# Engineering a nanobody against an anti-sigma factor antagonist

The target is an anti-sigma factor antagonist from the PVC group of bacteria. Its binding site spans helices and adjoining loops, mixing hydrophobic side chains with polar and charged groups.

Target sequence: MEVDVADRRNDNSLTVTSRPQGQAMVVTPVGDVDLTASPLLRQELKKVQGARPGRIIVDLGQVGYMDSSGLATLVEAMQQARKTGARIVLCALTSRVRSIIEIARLDSVFVIAGTVDESLTA

Starting nanobody (VHH) sequence: EVQLVESGGGLVQPGGSLRLSCAASGFPFEYAFMSWVRQAPGKGLEWIGRILLAELTNYNPSLQSLVTISRDNSKNTLYLQMNSLRAEDTATYYCAREDVNRGVLDYWGQGTTVTVSS

Predicted complex (target, then binder):
């Protein structure tokens, strides 16, 4: 059913894809990252981190909203990256997601860049 | 229904230690950002600190050497450890859930009272 739910985007479900770019893996969630959807992002991040890339870029440009479950998912990924010596970079934050991160006082916790290209060296 | 219930307050001598508990129900506690706040008699609210994950906390700088916030997600319980207590730490202590999107504390417990007698 998870695969079938991923094919039905009429319920505001999140989709998450990943691709290589340079020496990094770029993870691209599209949609809202809330309690019901955050497991999809967690699963993709775990898959990408299992391949042991030196750099993970999370492109948040198509994410309009996240709640504490979404933020916790990103923090978990950052902590795992620290344990494995990988770098994780968030980029292309929409204004709302940037505000959520700043209000939650997580802007000093994450490495944040403007674009995917900037994230390759950040 | 969101519920937060503090416990562990009481009378303690100066220099003593106390651990407060906050039992949470009615929401997915493991994903919630939680805060402790206190209010001394006749004073305003003073934010003590918050916890996001077991290892990720932020504290009021004036209190950070005196307090430790922790959580046990298997028991849906938030803790506040306080050490080297002084008379000025006499207060009602509240746990509260954060609304991270609005930057406010949206649900509060009833509070538990700590009295530090000299």
């Amino acid at each position: 059913m998870e695969v079938d739910v991923a094919d039905r985007r009429n319920d505001n479900s999140l989709t998450v894809t990943s691709r290589p770019q340079g020496q990094a893996m770029v993870v691209t969630p599209v949609g809202d990252v809330d309690l019901t959807a955050s497991p999809l992002l967690r699963q993709e991040l775990k898959k990408v981190q299992g391949a042991r890339p030196g750099r993970i870029i999370v492109d948040l440009g198509q994410v309009g909203y996240m709640d504490s479950s979404g933020l916790a998912t990103l923090v978990e990924a950052m902590q795992q990256a620290r344990k494995t010596g990988a770098r994780i970079v968030l980029c292309a934050l929409t204004s709302r997601v940037r505000s959520i991160i700043e209000i939650a006082r997580l802007d000093s916790v994450f490495v944040i860049a403007g674009t995917v290209d900037e994230s390759l060296t950040a | 229904e969101v519920q937060l219930v503090e416990s562990g307050g009481g009378l303690v001598q100066p220099g003593g230690s106390l651990r407060l508990s906050c039992a949470a129900s009615g929401f997915p506690f493991e994903y919630a950002f939680m805060s402790w706040v206190r209010q001394a008699p006749g004073k305003g609210l003073e934010w003590i600190g918050r916890i996001l994950l077991a290892e990720l906390t932020n504290y009021n700088p004036s209190l950070q050497s005196l307090v430790t916030i922790s959580r046990d997600n298997s028991k849906n319980t938030l803790y506040l450890q306080m050490n080297s207590l002084r008379a000025e730490d006499t207060a009602t202590y509240y746990c509260a859930r954060e609304d991270v999107n609005r930057g406010v504390l949206d649900y509060w417990g009833q509070g538990t009272t700590v009295t530090v007698s000299s």

Residues are numbered sequentially along each chain, without an antibody numbering scheme. In the starting model, the binder's first complementarity-determining region (CDR1) lies against target Leu35, Ser68, Ser69, Leu71 and Leu106. CDR2 reaches target Val75 and the stretch from Ala104 to Leu106, while CDR3 meets Tyr65, Asp67 and Ser68.

All structures and binding outcomes here come from computation rather than experiment. Each step is compared with the current lead, the best design so far.

## Step 1: p.Leu56Tyr + p.Gly103Leu

Following p.Leu56Tyr + p.Gly103Leu, the complex shows impaired predicted binding. In the current lead, binder Leu56 rests on target Val75, and binder Gly103 grazes target Ile103. The variant cannot be placed reliably on the target, and neither mutation can be blamed alone. Both are dropped.

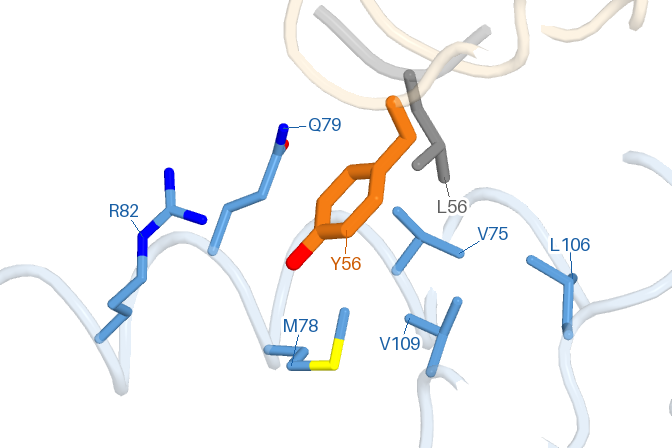
The p.Leu56Tyr site, with the old side chain gray, the new one orange, and target residues including Val75, Met78 and Val109 blue. In every panel, a dashed line is a polar contact in that particular model; the text follows the consensus of the predictions, so the two can differ.

## Step 2: p.Leu53Trp

With p.Leu53Trp in place, the target is predicted to be engaged less well than by the current lead. Leu53 in CDR2 contacts target Val75, whereas the tryptophan variant has no dependable binding orientation. The indole may be too bulky beside this helix. Leucine stays.

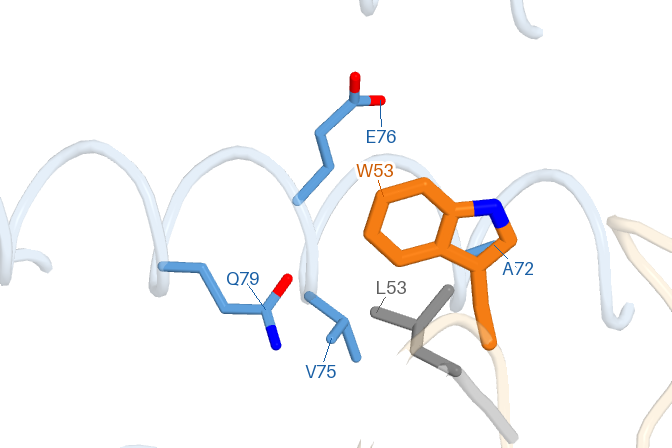
The p.Leu53Trp site with target Ala72, Val75, Glu76 and Gln79.

## Step 3: p.Asn101Arg

The p.Asn101Arg variant is expected to bind less tightly than the current lead. Asn101 in CDR3 lies against target Tyr65 and hydrogen-bonds to it. Arginine leaves the modelled complex uncertain, perhaps because a long, charged chain fits poorly where a neutral amide sat. It is discarded.

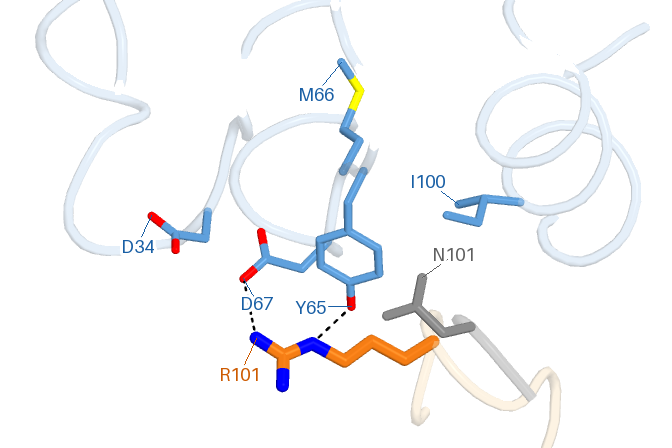
Binder p.Asn101Arg beside target Tyr65, Met66, Asp67 and Ile100.

## Step 4: p.Phe33Tyr

The mutation p.Phe33Tyr renders the nanobody a less potent binder in the model. Phe33 in CDR1 nestles against target Ser68, Leu71 and Leu106. Tyrosine adds only a hydroxyl, yet no trustworthy complex emerges. Burying a polar group among leucines is plausibly costly, and phenylalanine is retained.

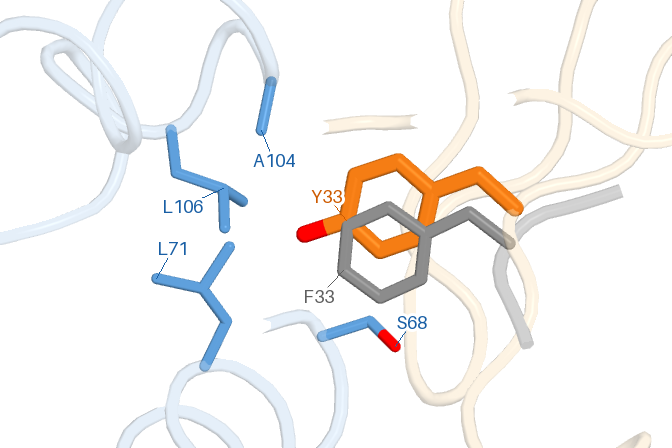
Binder p.Phe33Tyr with target Ser68, Leu71, Ala104 and Leu106.

## Step 5: p.Leu53Tyr + p.Asn101Trp

Introducing p.Leu53Tyr + p.Asn101Trp brings a decline in predicted binding. Large aromatics replace the binder residues that meet target Val75 and Tyr65, and the variant's placement becomes unclear. Crowding would be consistent with steps 2 and 3, but the two effects cannot be separated. The pair is set aside.

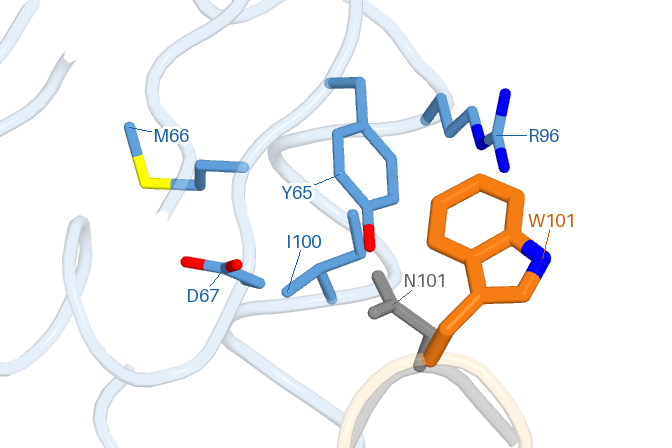
The p.Asn101Trp site, with the variant overlaid on the earlier design's pose, near target Tyr65, Asp67, Arg96 and Ile100.

## Step 6: p.Pro28Trp

The mutation p.Pro28Trp makes little difference to computed binding. Both residues at this CDR1 position touch target Leu35. Elsewhere, binder Phe33 gains contact with target Ala72, and binder Arg50 is no longer close to the like charge of target Arg105. These shifts bring no clear benefit, so proline remains.

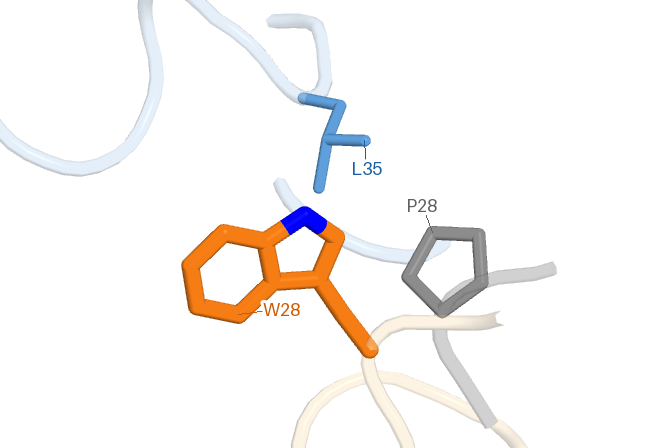
Binder p.Pro28Trp next to target Leu35.

## Step 7: p.Gly103Lys

Following p.Gly103Lys, predicted binding is essentially unchanged. The CDR3 lysine leans on target Ile103, which glycine only brushes, and binder Val100 picks up target Ile100. Added contact need not mean added affinity, and the contacts do not explain the lack of gain. The current lead stands.

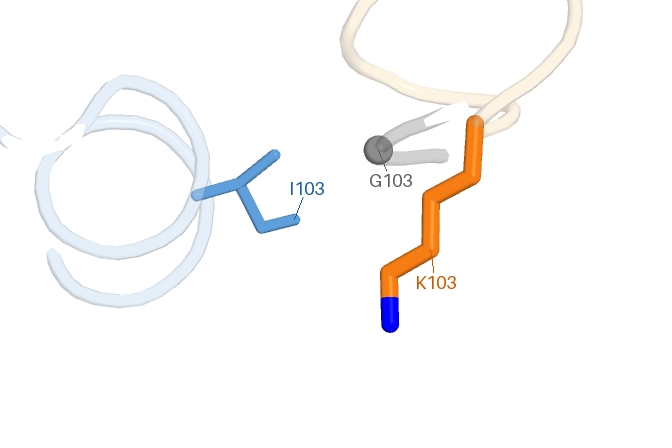
Binder p.Gly103Lys next to target Ile103.

## Step 8: p.Tyr31Asp

With p.Tyr31Asp in place, modelled engagement of the target is poorer. Tyr31 in CDR1 packs against target Leu35 and Ser69, while its backbone hydrogen-bonds to Ser68. The aspartate variant has no well-defined binding mode, possibly because a short carboxylate cannot replace the ring's packing surface. It is rejected.

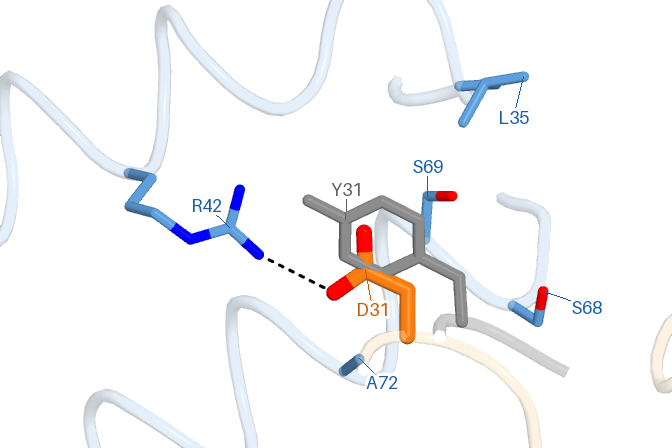
The p.Tyr31Asp site with target Leu35, Arg42, Ser68 and Ser69.

## Step 9: p.Tyr31Lys

The p.Tyr31Lys variant is predicted to bind less tightly than the current lead. Once again, replacing the ring that meets target Leu35 and Ser69 leaves the docking uncertain. Since both charges fare poorly, loss of aromatic packing is the likelier explanation. Tyrosine stays.

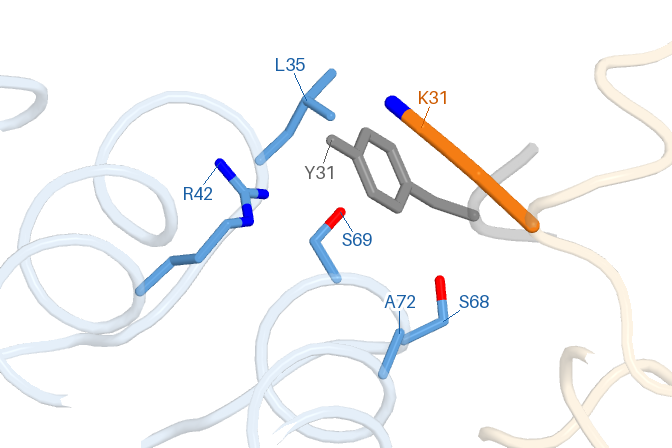
The p.Tyr31Lys site with target Leu35, Arg42, Ser68 and Ser69.

## Step 10: p.Arg50Tyr

The mutation p.Arg50Tyr lowers the binder's predicted binding potency. Arg50 in CDR2 hydrogen-bonds to the backbone of target Ala104, despite lying near the positive Arg105. Tyrosine removes that like-charge pairing but yields no credible arrangement, suggesting that arginine's bonding outweighs any repulsion. Arginine is kept.

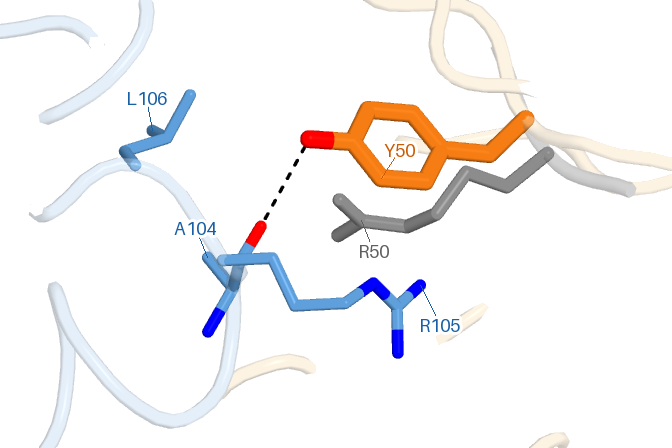
Binder p.Arg50Tyr beside target Ala104, Arg105 and Leu106.

## Step 11: p.Leu56Phe

Introducing p.Leu56Phe gives an improvement in predicted binding. Where the CDR2 leucine reaches only target Val75, phenylalanine also reaches Met78 and Val109. Its broad, nonpolar ring appears to cover this hydrophobic patch more fully. The contrast with step 1 could reflect either tyrosine's hydroxyl or the accompanying mutation. This variant becomes the current lead.

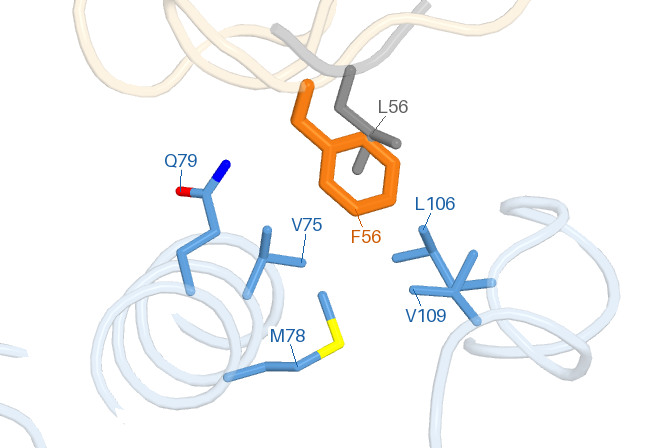
Binder p.Leu56Phe among target Val75, Met78, Gln79, Leu106 and Val109.

## Step 12: p.Arg102Tyr

The mutation p.Arg102Tyr makes computed binding weaker. Arg102 in CDR3 has no persistent partner on the target, yet the variant cannot be positioned with confidence. The contacts do not explain this, although an effect on loop shape is possible. The mutation is dropped.

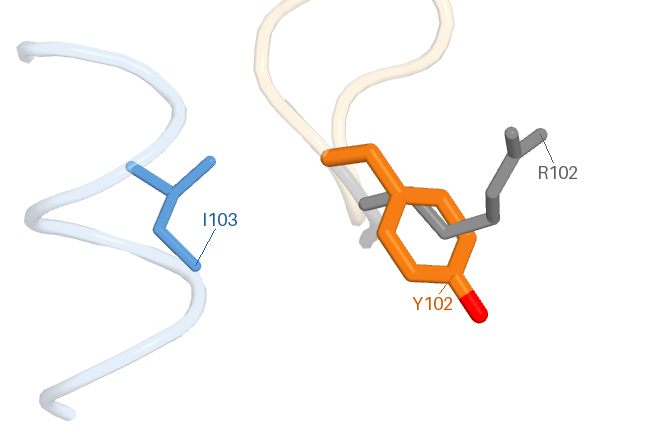
The p.Arg102Tyr site with target Ile103.

## Step 13: p.Asn101Gln

Following p.Asn101Gln, the complex shows greatly improved predicted binding. Glutamine preserves the packing and hydrogen bond with target Tyr65, and adds contact with Ile100 and a hydrogen bond to the Met66 backbone. One extra methylene seems to supply the necessary reach without arginine's charge or tryptophan's bulk. Gln101 joins Phe56 in the current lead.

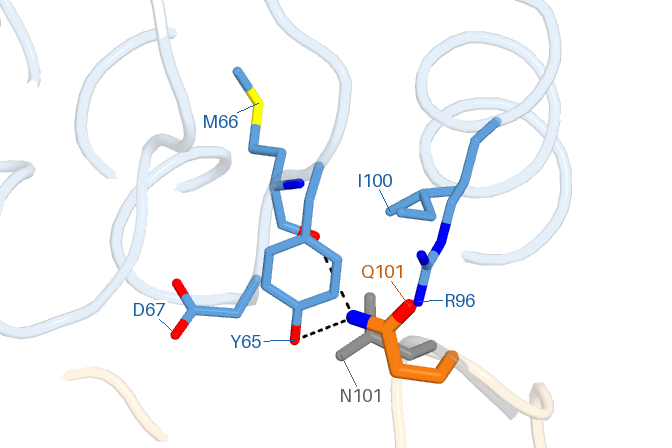
Binder p.Asn101Gln beside target Tyr65, Met66, Asp67 and Ile100.

## Step 14: p.Leu53Gly

With p.Leu53Gly in place, the target is predicted to be engaged better than by the current lead. Binder Leu53 by now rests on target Val75 and Glu76, whereas glycine only skims Ala72 and Glu76. The gains lie elsewhere: binder Phe33 picks up target Ala72 and regains Leu106, and binder Glu55 forms a salt bridge with target Lys83. Removing the side chain may let neighbouring residues settle against the target. The mutation is carried forward.

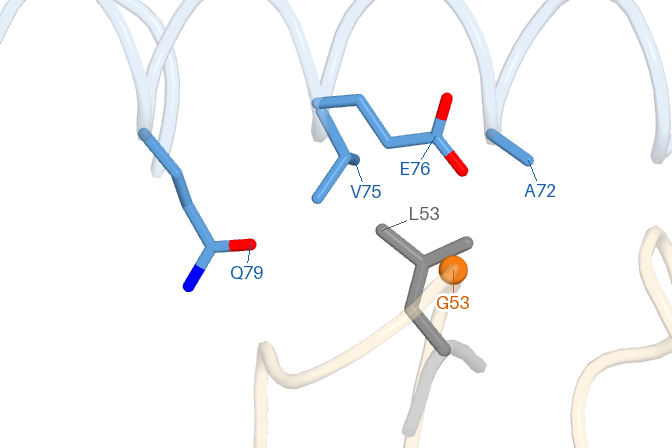
The p.Leu53Gly site with target Ala72, Val75, Glu76 and Gln79.

## Step 15: p.Glu55Asp + p.Gln101His

The p.Glu55Asp + p.Gln101His variant is expected to bind more tightly than the current lead. In CDR2, the shorter Asp55 trades the salt bridge with target Lys83 for a hydrogen bond to Gln79. In CDR3, His101 keeps the contacts with target Tyr65 and Ile100 and the bond to the Met66 backbone, and also lies against Asp67. A compact polar ring may suit this loop, but neither mutation can be credited alone. Both enter the current lead.

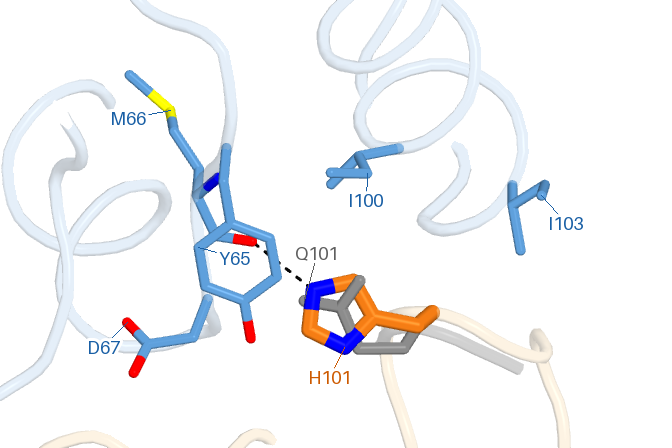
Binder p.Gln101His with target Tyr65, Met66, Asp67 and Ile100.

## Step 16: p.Tyr31Phe

The mutation p.Tyr31Phe leaves computed binding about the same. Either ring packs against target Leu35, Arg42 and Ser69, and the backbone hydrogen bond to Ser68 persists. Together with steps 8 and 9, this suggests that the ring matters and the hydroxyl is dispensable. The current lead retains tyrosine.

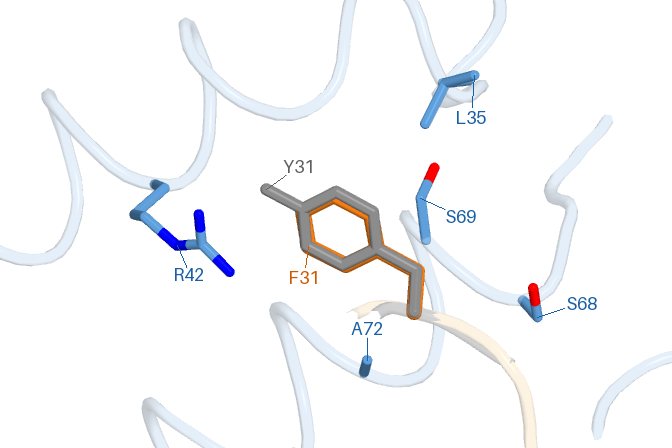
The p.Tyr31Phe site with target Leu35, Arg42, Ser68 and Ser69.

## Step 17: p.Arg50Ile + p.Asp55Leu

Following p.Arg50Ile + p.Asp55Leu, predicted binding is severely impaired. In the current lead, binder Arg50 hydrogen-bonds to the backbone of target Ala104 and Arg105, and binder Asp55 to target Gln79. Aliphatic side chains cannot make these bonds, and no reliable complex is obtained. Each mutation's share of the loss is unknown, and both are discarded.

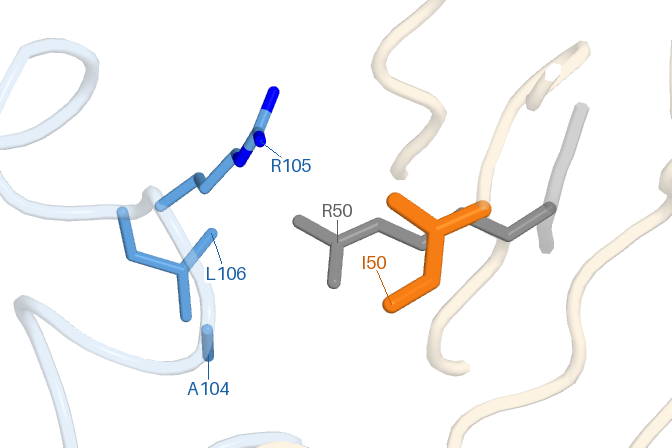
Binder p.Arg50Ile beside target Ala104, Arg105 and Leu106.

## Step 18: p.Arg50Lys

With p.Arg50Lys in place, modelled engagement of the target is far worse. Lysine keeps the backbone hydrogen bond to target Ala104 but loses the one to Arg105, and the salt bridge from binder Glu98 to target Arg105 also disappears. Positive charge alone seems insufficient: arginine's flat guanidinium can probably span backbone acceptors that lysine's single amine cannot. Arg50 stays.

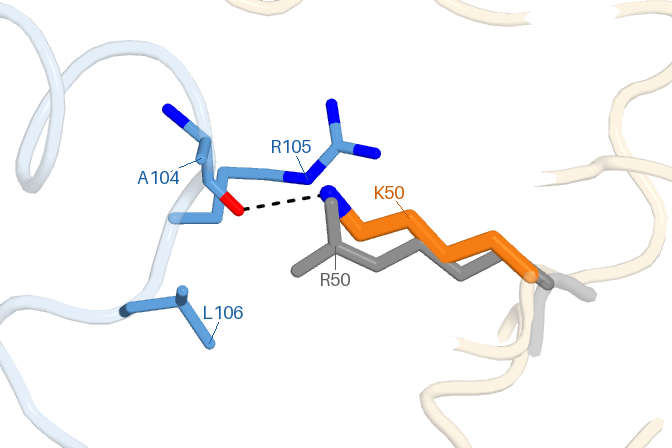
Binder p.Arg50Lys beside target Ala104, Arg105 and Leu106.

## The resulting design

The best design overall is the lead from step 15, which carries p.Leu53Gly + p.Glu55Asp + p.Leu56Phe + p.Asn101His relative to the start. Its predicted binding is far better than that of the starting nanobody, and its interface is modelled with confidence.

Final sequence: EVQLVESGGGLVQPGGSLRLSCAASGFPFEYAFMSWVRQAPGKGLEWIGRILGADFTNYNPSLQSLVTISRDNSKNTLYLQMNSLRAEDTATYYCAREDVHRGVLDYWGQGTTVTVSS

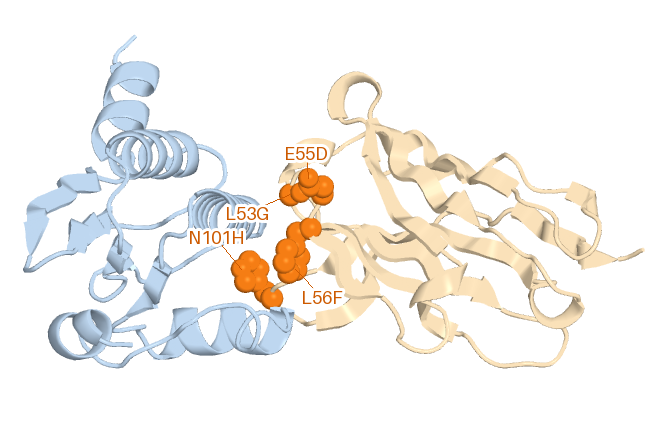
The whole final complex, with the target pale blue, the binder pale orange and the side chains that differ from the start as orange spheres.

## What this target wants from a binder

The predictions favor aromatic packing at three binder positions: tyrosine or phenylalanine at 31 against target Leu35, Arg42 and Ser69; phenylalanine at 33 against Leu71 and Leu106; and phenylalanine at 56 over Val75, Met78 and Val109. Binder Leu52 and Val100 add nonpolar contact, though neither is varied here.

They also favor hydrogen bonds to the target's backbone. Binder Arg50 holds target Ala104 and Arg105, with binder Glu98 pairing with the Arg105 side chain. At binder position 101, a medium-sized polar residue reaches target Met66: glutamine, or histidine as tested together with Asp55. Glycine is preferred at binder position 53, while larger side chains tried alone at 28 and 103 bring no clear gain.

The changes to avoid in the binder, on the same computed evidence, are a charged residue at 31, a hydroxyl on the ring at 33, bulk at 53, arginine at 101, tyrosine at 102, and replacement of Arg50, even by lysine.